Engineer: A glutamate sits on a helix of our target, the mitochondrial import inner membrane translocase subunit Tim50 from Dictyostelium discoideum, facing an antibody Fv.

The target sequence is: PGGKKYTLVIDIDALTEITKTSKYPTLYKRAGLDFFLDHLRKDYEIYLYFNGNIPQNKYEQLQFKIDTNGKYFTGLLYPETGIKERNQFSKKIEMLDRDPSKVIFIDAASPYDHPNVINIGKFKSNSKDKLLIELLPVLESF

The starting antibody is: VH: EVQLVESGGGLVQPGGSLRLSCAASGFTFSSYHMNWVRQAPGKGLEWVSNISYNGSSTYYADSVKGRFTISRDNAKNSLSLQMNSLRDEDTAVYYCARETNDWDSFGMDVWGQGTTVTVSS VL: DIQMTQSPSSVSASVGDRVTITCRASQGIYSWLAWYQQKPGKAPKFLIYAASSRQSGVPSRFSGSGSGTDFTLTISSLQPEDFATYYCLQYNRFPYTFGGGTKVEIK

Predicted complex (target, then binder):
């Protein structure tokens, strides 16, 4: 964390799909997720972004399911209560105090208005796409 | 069957230290976030601290930050609160409380009976 | 921190009365509010989560409503066992915060 050349901010919906069973949610990981994160953490600070209005402790449960040993993510970004997500998200990025030209966004649902956004769509658990692996050469070219 | 039992309360001087324990039984302790909540005599409830189910995250009320440390031992089904630099305003009944872990519910659904801490000069 | 302002601080009521208790959050918390009941010398009892969902075993005379910043607990027909102090709790963000409590007393 800190001191790495670039910052990657990733929408959780680009990495996973959460479906609700009769009692509790089940999390499905996009193909290549662990390899993608493990590979990029060498040169990137990685923040996981949550784009939903759920209680804070649920975000941490989801983080644990993706990063059980705490080795991938530098931190979490989630909406501040009562503020629209885009404004809240922009304020959270500003608080990181990073050069905006060195912050890259992986967005899922809709384009976030930022110059370095890569939109790969929401992951659906019945998909076999290789988009995360295909992104590695692009992210490594920086 | 599901039970939480606090212990370790007592009388202590200002500036002193005390360690509270909470023994859990009747449920899979390591699956639940845990909380400490206190209540000063004649006053309302005050949330004190939370620890995630695996101990990876801890949170504190501003009134205790830097002085209290929450911890858990999942092998022993025990929750602890180390209280340092105690003040008169820390006098209270201290409860441990289990936080629900279902996706579509939330609350502190199981509480102990409390242990009393008295900080008196 | 999110402050919870609970009102009234006390209410005197008779068995059979409808009792309404309110909580106001200092900023929006969606529906992430719980209600608790506490009798003297006892630990709190969990009643309502997500503003309006009753915990298993809670009588139907207890109902919750509200979202955003304004929330209400209603006891539709007060019973003798309902004389207690009631607290709201916001759990949207840490630190979790309780309201100041509402004591429901015999008139």
């Amino acid at each position: 964390p800190g001191g790495k050349k670039y910052t990657l901010v990733i929408d959780i919906d680009a990495l996973t799909e959460i479906t609700k069973t009769s009692k509790y949610p089940t999390l499905y990981k996009r193909a290549g997720l662990d390899f993608f994160l493990d590979h990029l953490r060498k040169d990137y600070e990685i923040y996981l972004y949550f784009n939903g209005n759920i209680p804070q402790n649920k975000y941490e449960q989801l983080q644990f399911k993706i990063d059980t040993n705490g080795k991938y993510f530098t931190g979490l970004l989630y909406p501040e209560t009562g503020i629209k997500e885009r404004n809240q998200f922009s304020k959270k990025i500003e608080m990181l105090d990073r050069d905006p030209s060195k912050v890259i966004f992986i967005d899922a649902a809709s384009p976030y208005d930022h110059p370095n956004v890569i939109n790969i769509g929401k992951f659906k658990s019945n998909s076999k796409d290789k988009l995360l692996i295909e992104l590695l050469p692009v992210l490594e070219s920086f | 069957e599901v039970q939480l039992v606090e212990s370790g309360g007592g009388l202590v001087q200002p500036g002193g230290s005390l360690r509270l324990s909470c023994a859990a039984s009747g449920f899979t302790f390591s699956s639940y976030h845990m909380n400490w909540v206190r209540q000063a005599p004649g006053k309302g409830l005050e949330w004190v601290s939370n620890i995630s189910y695996n101990g990876s995250s801890t949170y504190y009320a501003d009134s205790v930050k830097g002085r209290f440390t929450i911890s858990r031992d999942n092998a022993k089904n025990s929750l602890s609160l180390q209280m340092n630099s105690l003040r008169d305003e820390d006098t209270a009944v201290y409860y441990c409380a289990r936080e629900t872990n279902d996706w579509d519910s939330f609350g502190m659904d199981v509480w102990g009976q409390g242990t009393t801490v008295t900080v008196s000069s | 921190d999110i402050q919870m302002t609970q009102s009234p601080s006390s209410v005197s009521a008779s068995v059979g009365d409808r009792v309404t208790i309110t909580c106001r959050a200092s900023q929006g918390i969606y529906s992430w509010l719980a209600w608790y009941q506490q009798k003297p010398g006892k630990a709190p009892k969990f009643l309502i989560y997500a503003a309006s969902s009753r915990q298993s075993g809670v009588p139907s005379r207890f109902s919750g409503s509200g979202s955003g910043t304004d929330f209400t607990l209603t006891i539709s027909s007060l019973q003798p066992e309902d004389f207690a102090t009631y607290y709201c709790l916001q759990y949207n963000r840490f630190p979790y915060t309780f309201g100041g409590g509402t004591k429901v007393e015999i008139k």

How do they meet?

Analyst: All structures and outcomes here are computed, not measured. Numbering is sequential along each chain. That glutamate, target Glu60, hydrogen-bonds with heavy Ser57 and Tyr59. Heavy Trp103 lies against target Pro25 and Lys58, while the light chain covers target Asn53 through Asn57.

Engineer: What does light Phe94Leu do in the opening round?

Analyst: It is predicted to bind more weakly, so the starting design stays. This CDR-L3 phenylalanine rests against target Gln56 and Asn57, with a backbone hydrogen bond to Gln56. The leucine variant cannot be placed reliably, which suggests the broad ring helps seat the loop.

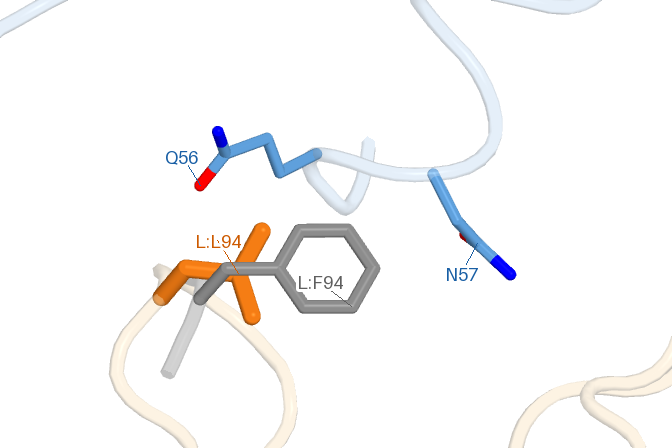
Light Phe94Leu beside target Gln56 and Asn57, with the old side chain gray, the new one orange and target residues blue. Dashes in these pictures mark polar contacts in a single prediction; the text counts only contacts that most of the models share.

Engineer: And heavy Asn101Asp, in CDR-H3?

Analyst: Predicted binding is about the same, and it is not kept. Asparagine grazes target Lys58, and aspartate only brushes Lys23, Tyr24 and Lys58. Heavy Asp102 gains a salt bridge to target Lys23, perhaps offset by heavy Ser57 losing its bond to target Glu60.

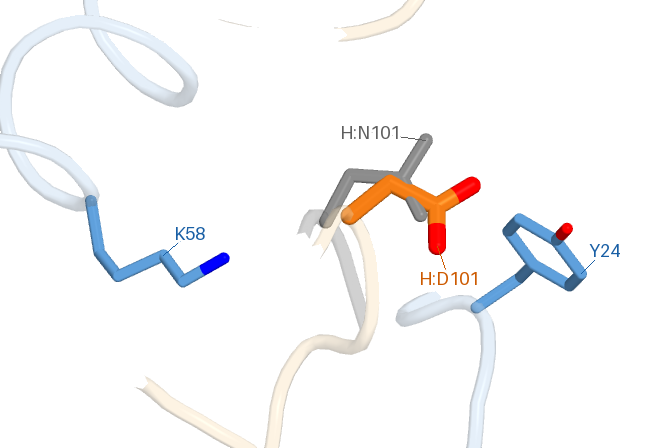
Heavy Asn101Asp with target Tyr24 and Lys58.

Engineer: How does light Gln27Thr fare?

Analyst: It is level by the score, so glutamine stays. This CDR-L1 position trades a faint contact with target Thr81 for one with Ile83. The antibody shifts, gaining some contacts and losing others.

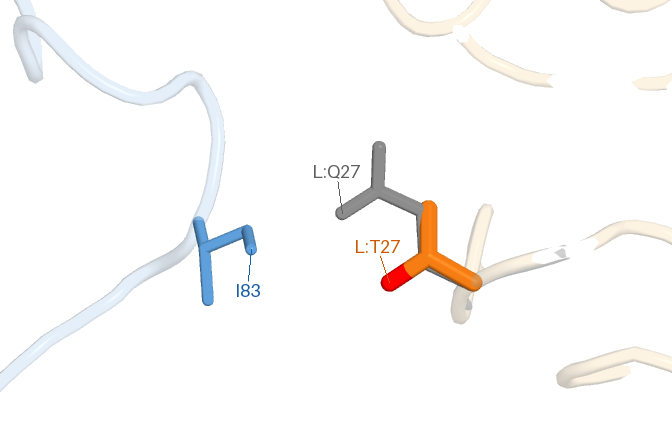
Light Gln27Thr near target Ile83, with the old binder overlaid on the new pose.

Engineer: What about heavy Asn101Thr?

Analyst: It is a better predicted binder and becomes the best design so far. Where asparagine skims target Lys58, threonine nestles against Gln61 and hydrogen-bonds to it through the backbone. Heavy Ser52 and Ser56 also reach target Phe64, though some hydrogen bonds elsewhere go. Threonine's branched side chain may position the loop in a way that asparagine and aspartate do not.

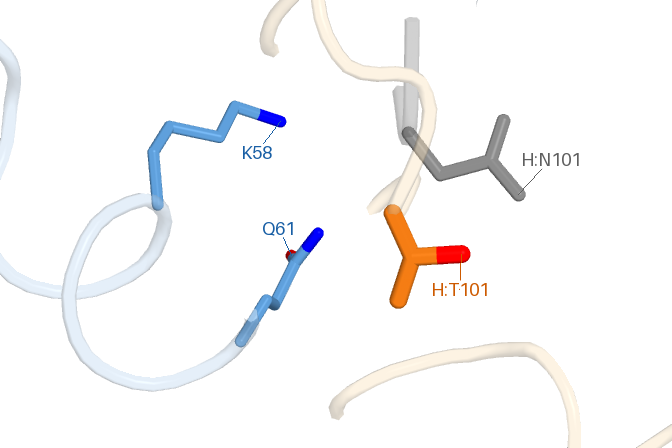
Heavy Asn101Thr with target Lys58 and Gln61.

Engineer: What happens with light Arg93Ser and Phe94Met together?

Analyst: The pair is computed to be neutral and is dropped. Arginine's hydrogen bond to the target Ile54 backbone goes, as does its contact with Gln56 and Tyr78. Serine just reaches target Asn57, and methionine holds none of phenylalanine's contacts. The antibody moves, and a new salt bridge from heavy Glu99 to target Lys58 may compensate.

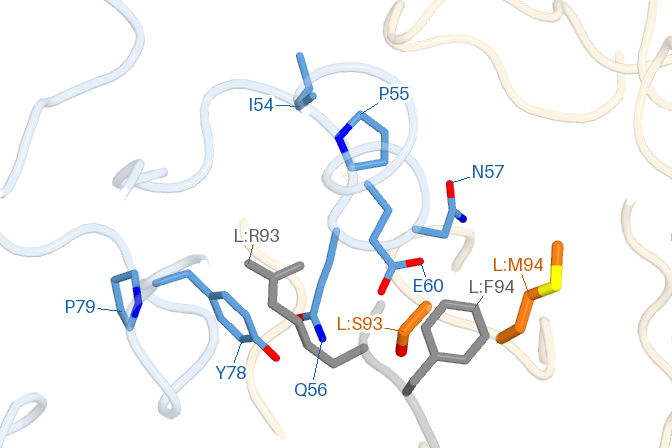
Light Arg93Ser and Phe94Met with target residues including Ile54, Gln56, Asn57 and Tyr78.

Engineer: And heavy Asn50Val with light Gly28Thr?

Analyst: That design is predicted to bind far more weakly, so neither mutation is kept. Heavy position 50, in CDR-H2, has no lasting target contact either way. Light Gly28 makes a backbone hydrogen bond to target Thr81 that threonine lacks. The antibody shifts, and heavy His33 lets go of target Gln61. Glycine may allow a backbone shape that threonine resists, but either mutation could be responsible.

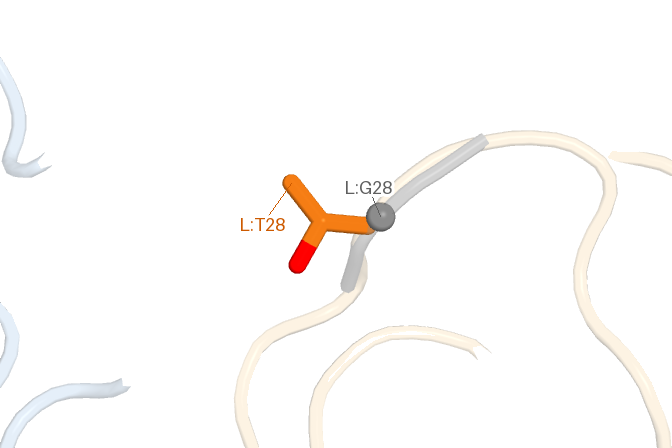
Light Gly28Thr, with the old binder overlaid on the new pose and no target residue near enough to draw.

Engineer: How about heavy His33Ser with heavy Asn50Met?

Analyst: This pair is predicted to bind more tightly, and both join Thr101 in the best design so far. In CDR-H1, histidine touches and hydrogen-bonds to target Gln61, whereas neither new residue steadily engages the target. Elsewhere, heavy Ser56 gains a bond to target Glu60 and heavy Trp103 meets target Ile18, while CDR-H2 loses contact with target Phe64. The benefit seems indirect and cannot be assigned to either mutation alone.

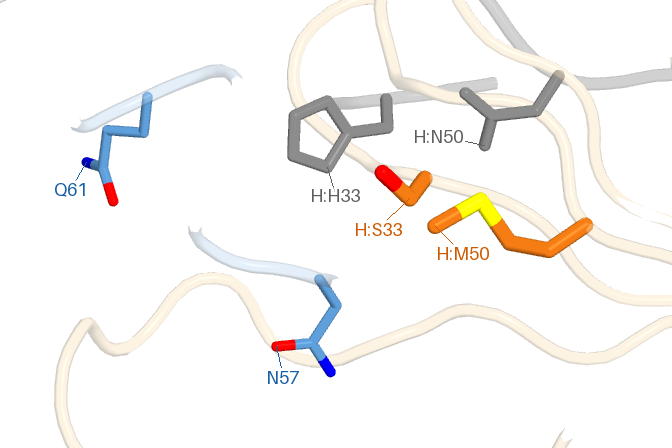
Heavy His33Ser and Asn50Met with target Asn57 and Gln61.

Engineer: What does light Arg93Met do?

Analyst: It leaves predicted binding essentially unchanged, and arginine stays. Methionine keeps the contact with target Gln56 but gives up Tyr78 and a hydrogen bond to Tyr59. Again the antibody repositions and heavy Glu99 pairs with target Lys58, possibly covering the loss.

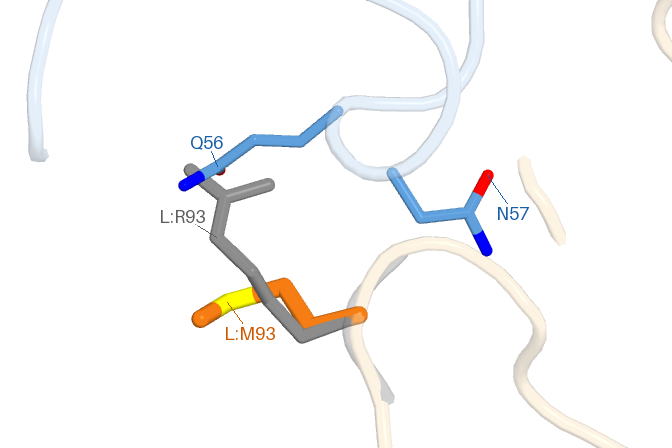
Light Arg93Met near target Gln56 and Asn57, with the old binder overlaid on the new pose.

Engineer: And heavy Asn54Lys, in CDR-H2?

Analyst: By the score it is a tie, so it is not adopted. Asparagine hardly reaches target Glu60. Despite its positive charge, lysine lies against target Phe64 instead of pairing with that glutamate, and heavy Asp104 loses contact with target Pro25.

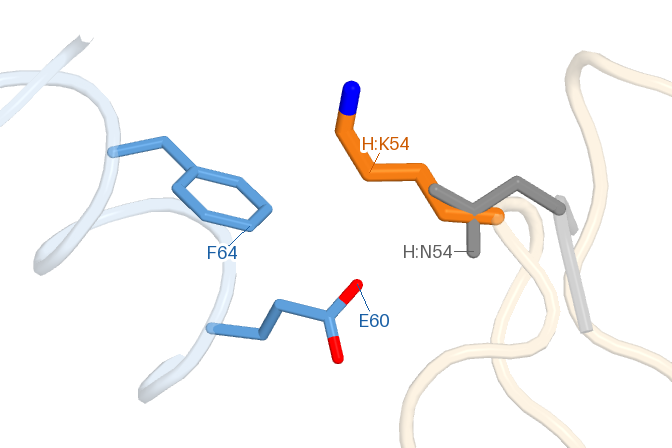
Heavy Asn54Lys with target Glu60 and Phe64.

Engineer: What about heavy Asn54Phe?

Analyst: It is a comparable predicted binder, also left behind. The ring meets target Phe64, a reasonable aromatic pairing, but heavy Asp104 again parts from target Pro25. Reaching Phe64 from here appears to bring no net gain.

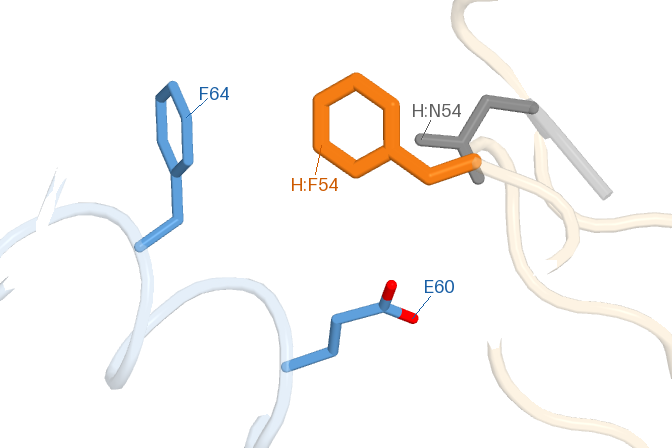
Heavy Asn54Phe with target Glu60 and Phe64.

Engineer: And heavy Asn54Ser?

Analyst: Slightly superior by the score, it becomes the best design so far. A marginal contact with target Glu60 turns into a hydrogen bond. Serine's short, hydroxyl-bearing side chain probably fits beside the carboxylate better than the larger ones do.

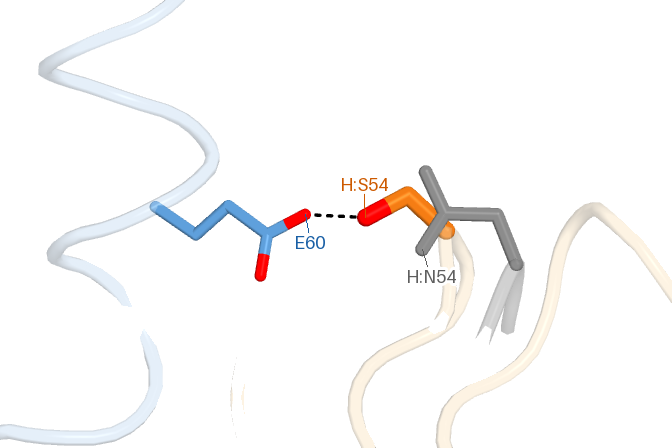
Heavy Asn54Ser with target Glu60.

Engineer: How does the round with light Tyr91Gln and Arg93His go?

Analyst: Computed binding hardly moves, and neither is carried forward. Position 91 only skims target Pro55 and Asn57 with either residue. Histidine gives up arginine's hydrogen bonds to target Ile54 and Tyr59, but forms one to Gln56 and leans on Tyr78 and Thr81, apparently an even trade.

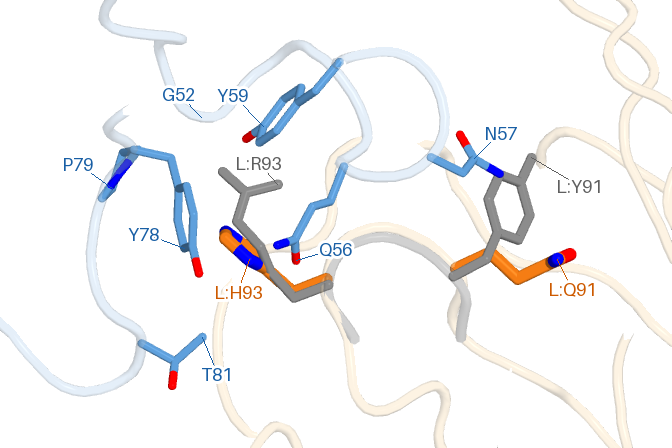
Light Tyr91Gln and Arg93His with target residues including Gln56, Asn57, Tyr59, Tyr78 and Thr81.

Engineer: What does heavy Tyr59Leu do?

Analyst: It is computed to be unfavorable, so tyrosine stays. In this design either residue only brushes target Gln56, so direct contact does not explain the result. Heavy Ser57 loses its bond to target Glu60, and light Arg93 comes away from target Gln56 and Tyr78. The ring may therefore support neighboring residues.

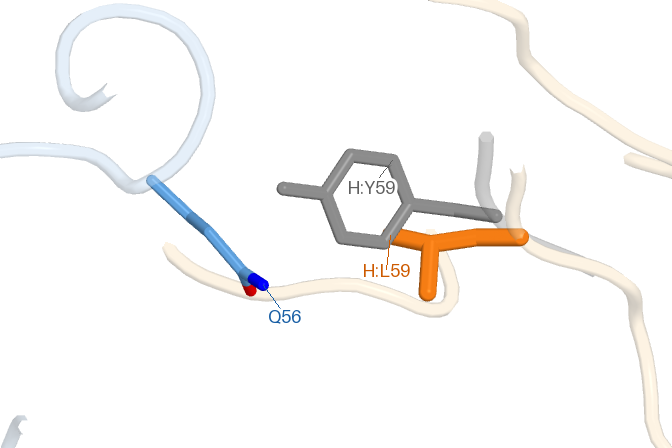
Heavy Tyr59Leu with target Gln56.

Engineer: And heavy Trp103Glu?

Analyst: It is predicted to bind about as tightly, and tryptophan is retained. Tryptophan spreads across target Ile18, Pro25, Lys58 and Leu62. Glutamate keeps the backbone hydrogen bond to Lys58 and forms a salt bridge with target Lys65, which may make up for the lost hydrophobic contact.

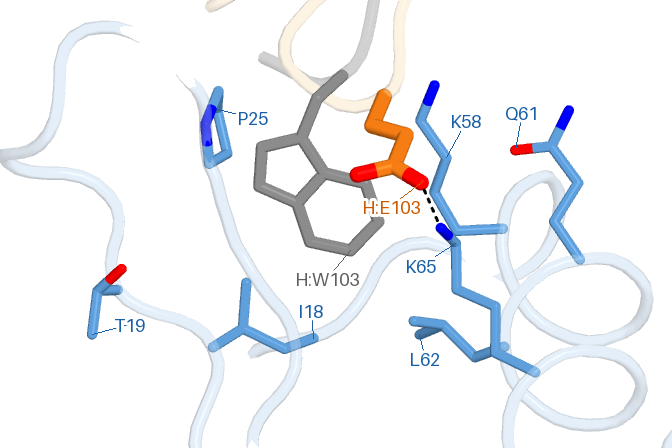
Heavy Trp103Glu with target residues including Ile18, Pro25, Lys58, Leu62 and Lys65.

Engineer: Which design comes out best overall?

Analyst: The one with heavy His33Ser, Asn50Met, Asn54Ser and Asn101Thr and an unchanged light chain. It is a far better predicted binder than the start, with moderate confidence in the modelled interface.

Its sequence is: VH: EVQLVESGGGLVQPGGSLRLSCAASGFTFSSYSMNWVRQAPGKGLEWVSMISYSGSSTYYADSVKGRFTISRDNAKNSLSLQMNSLRDEDTAVYYCARETTDWDSFGMDVWGQGTTVTVSS VL: DIQMTQSPSSVSASVGDRVTITCRASQGIYSWLAWYQQKPGKAPKFLIYAASSRQSGVPSRFSGSGSGTDFTLTISSLQPEDFATYYCLQYNRFPYTFGGGTKVEIK

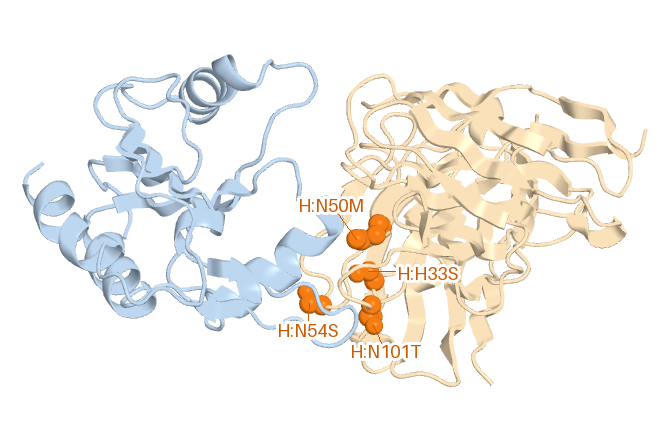
The whole final complex, with the target pale blue, the binder pale orange and side chains that differ from the start as orange spheres.

Engineer: So what does this target want from a binder?

Analyst: The predictions favor small hydrogen-bond donors around target Glu60, here heavy Ser52, Ser54, Ser56 and Ser57. In CDR-H3 they favor threonine at heavy 101, with the backbone at 102 and 103 bonding to target Lys58. Heavy 103 can be tryptophan on the hydrophobic patch or glutamate facing target Lys65. Heavy Ser33 and Met50 are favored as a pair.

On the light chain, aromatic Tyr30, Trp32 and Phe94 cover the target stretch from Gly52 to Asn57, and light Asn92 bonds backbone to backbone with target Gln56. Light 93 tolerates several side chains despite arginine's broad reach. The predictions argue against leucine at light 94 or heavy 59, and against combining heavy Val50 with light Thr28. They show no advantage in reaching for target Phe64 with a larger residue at heavy 54.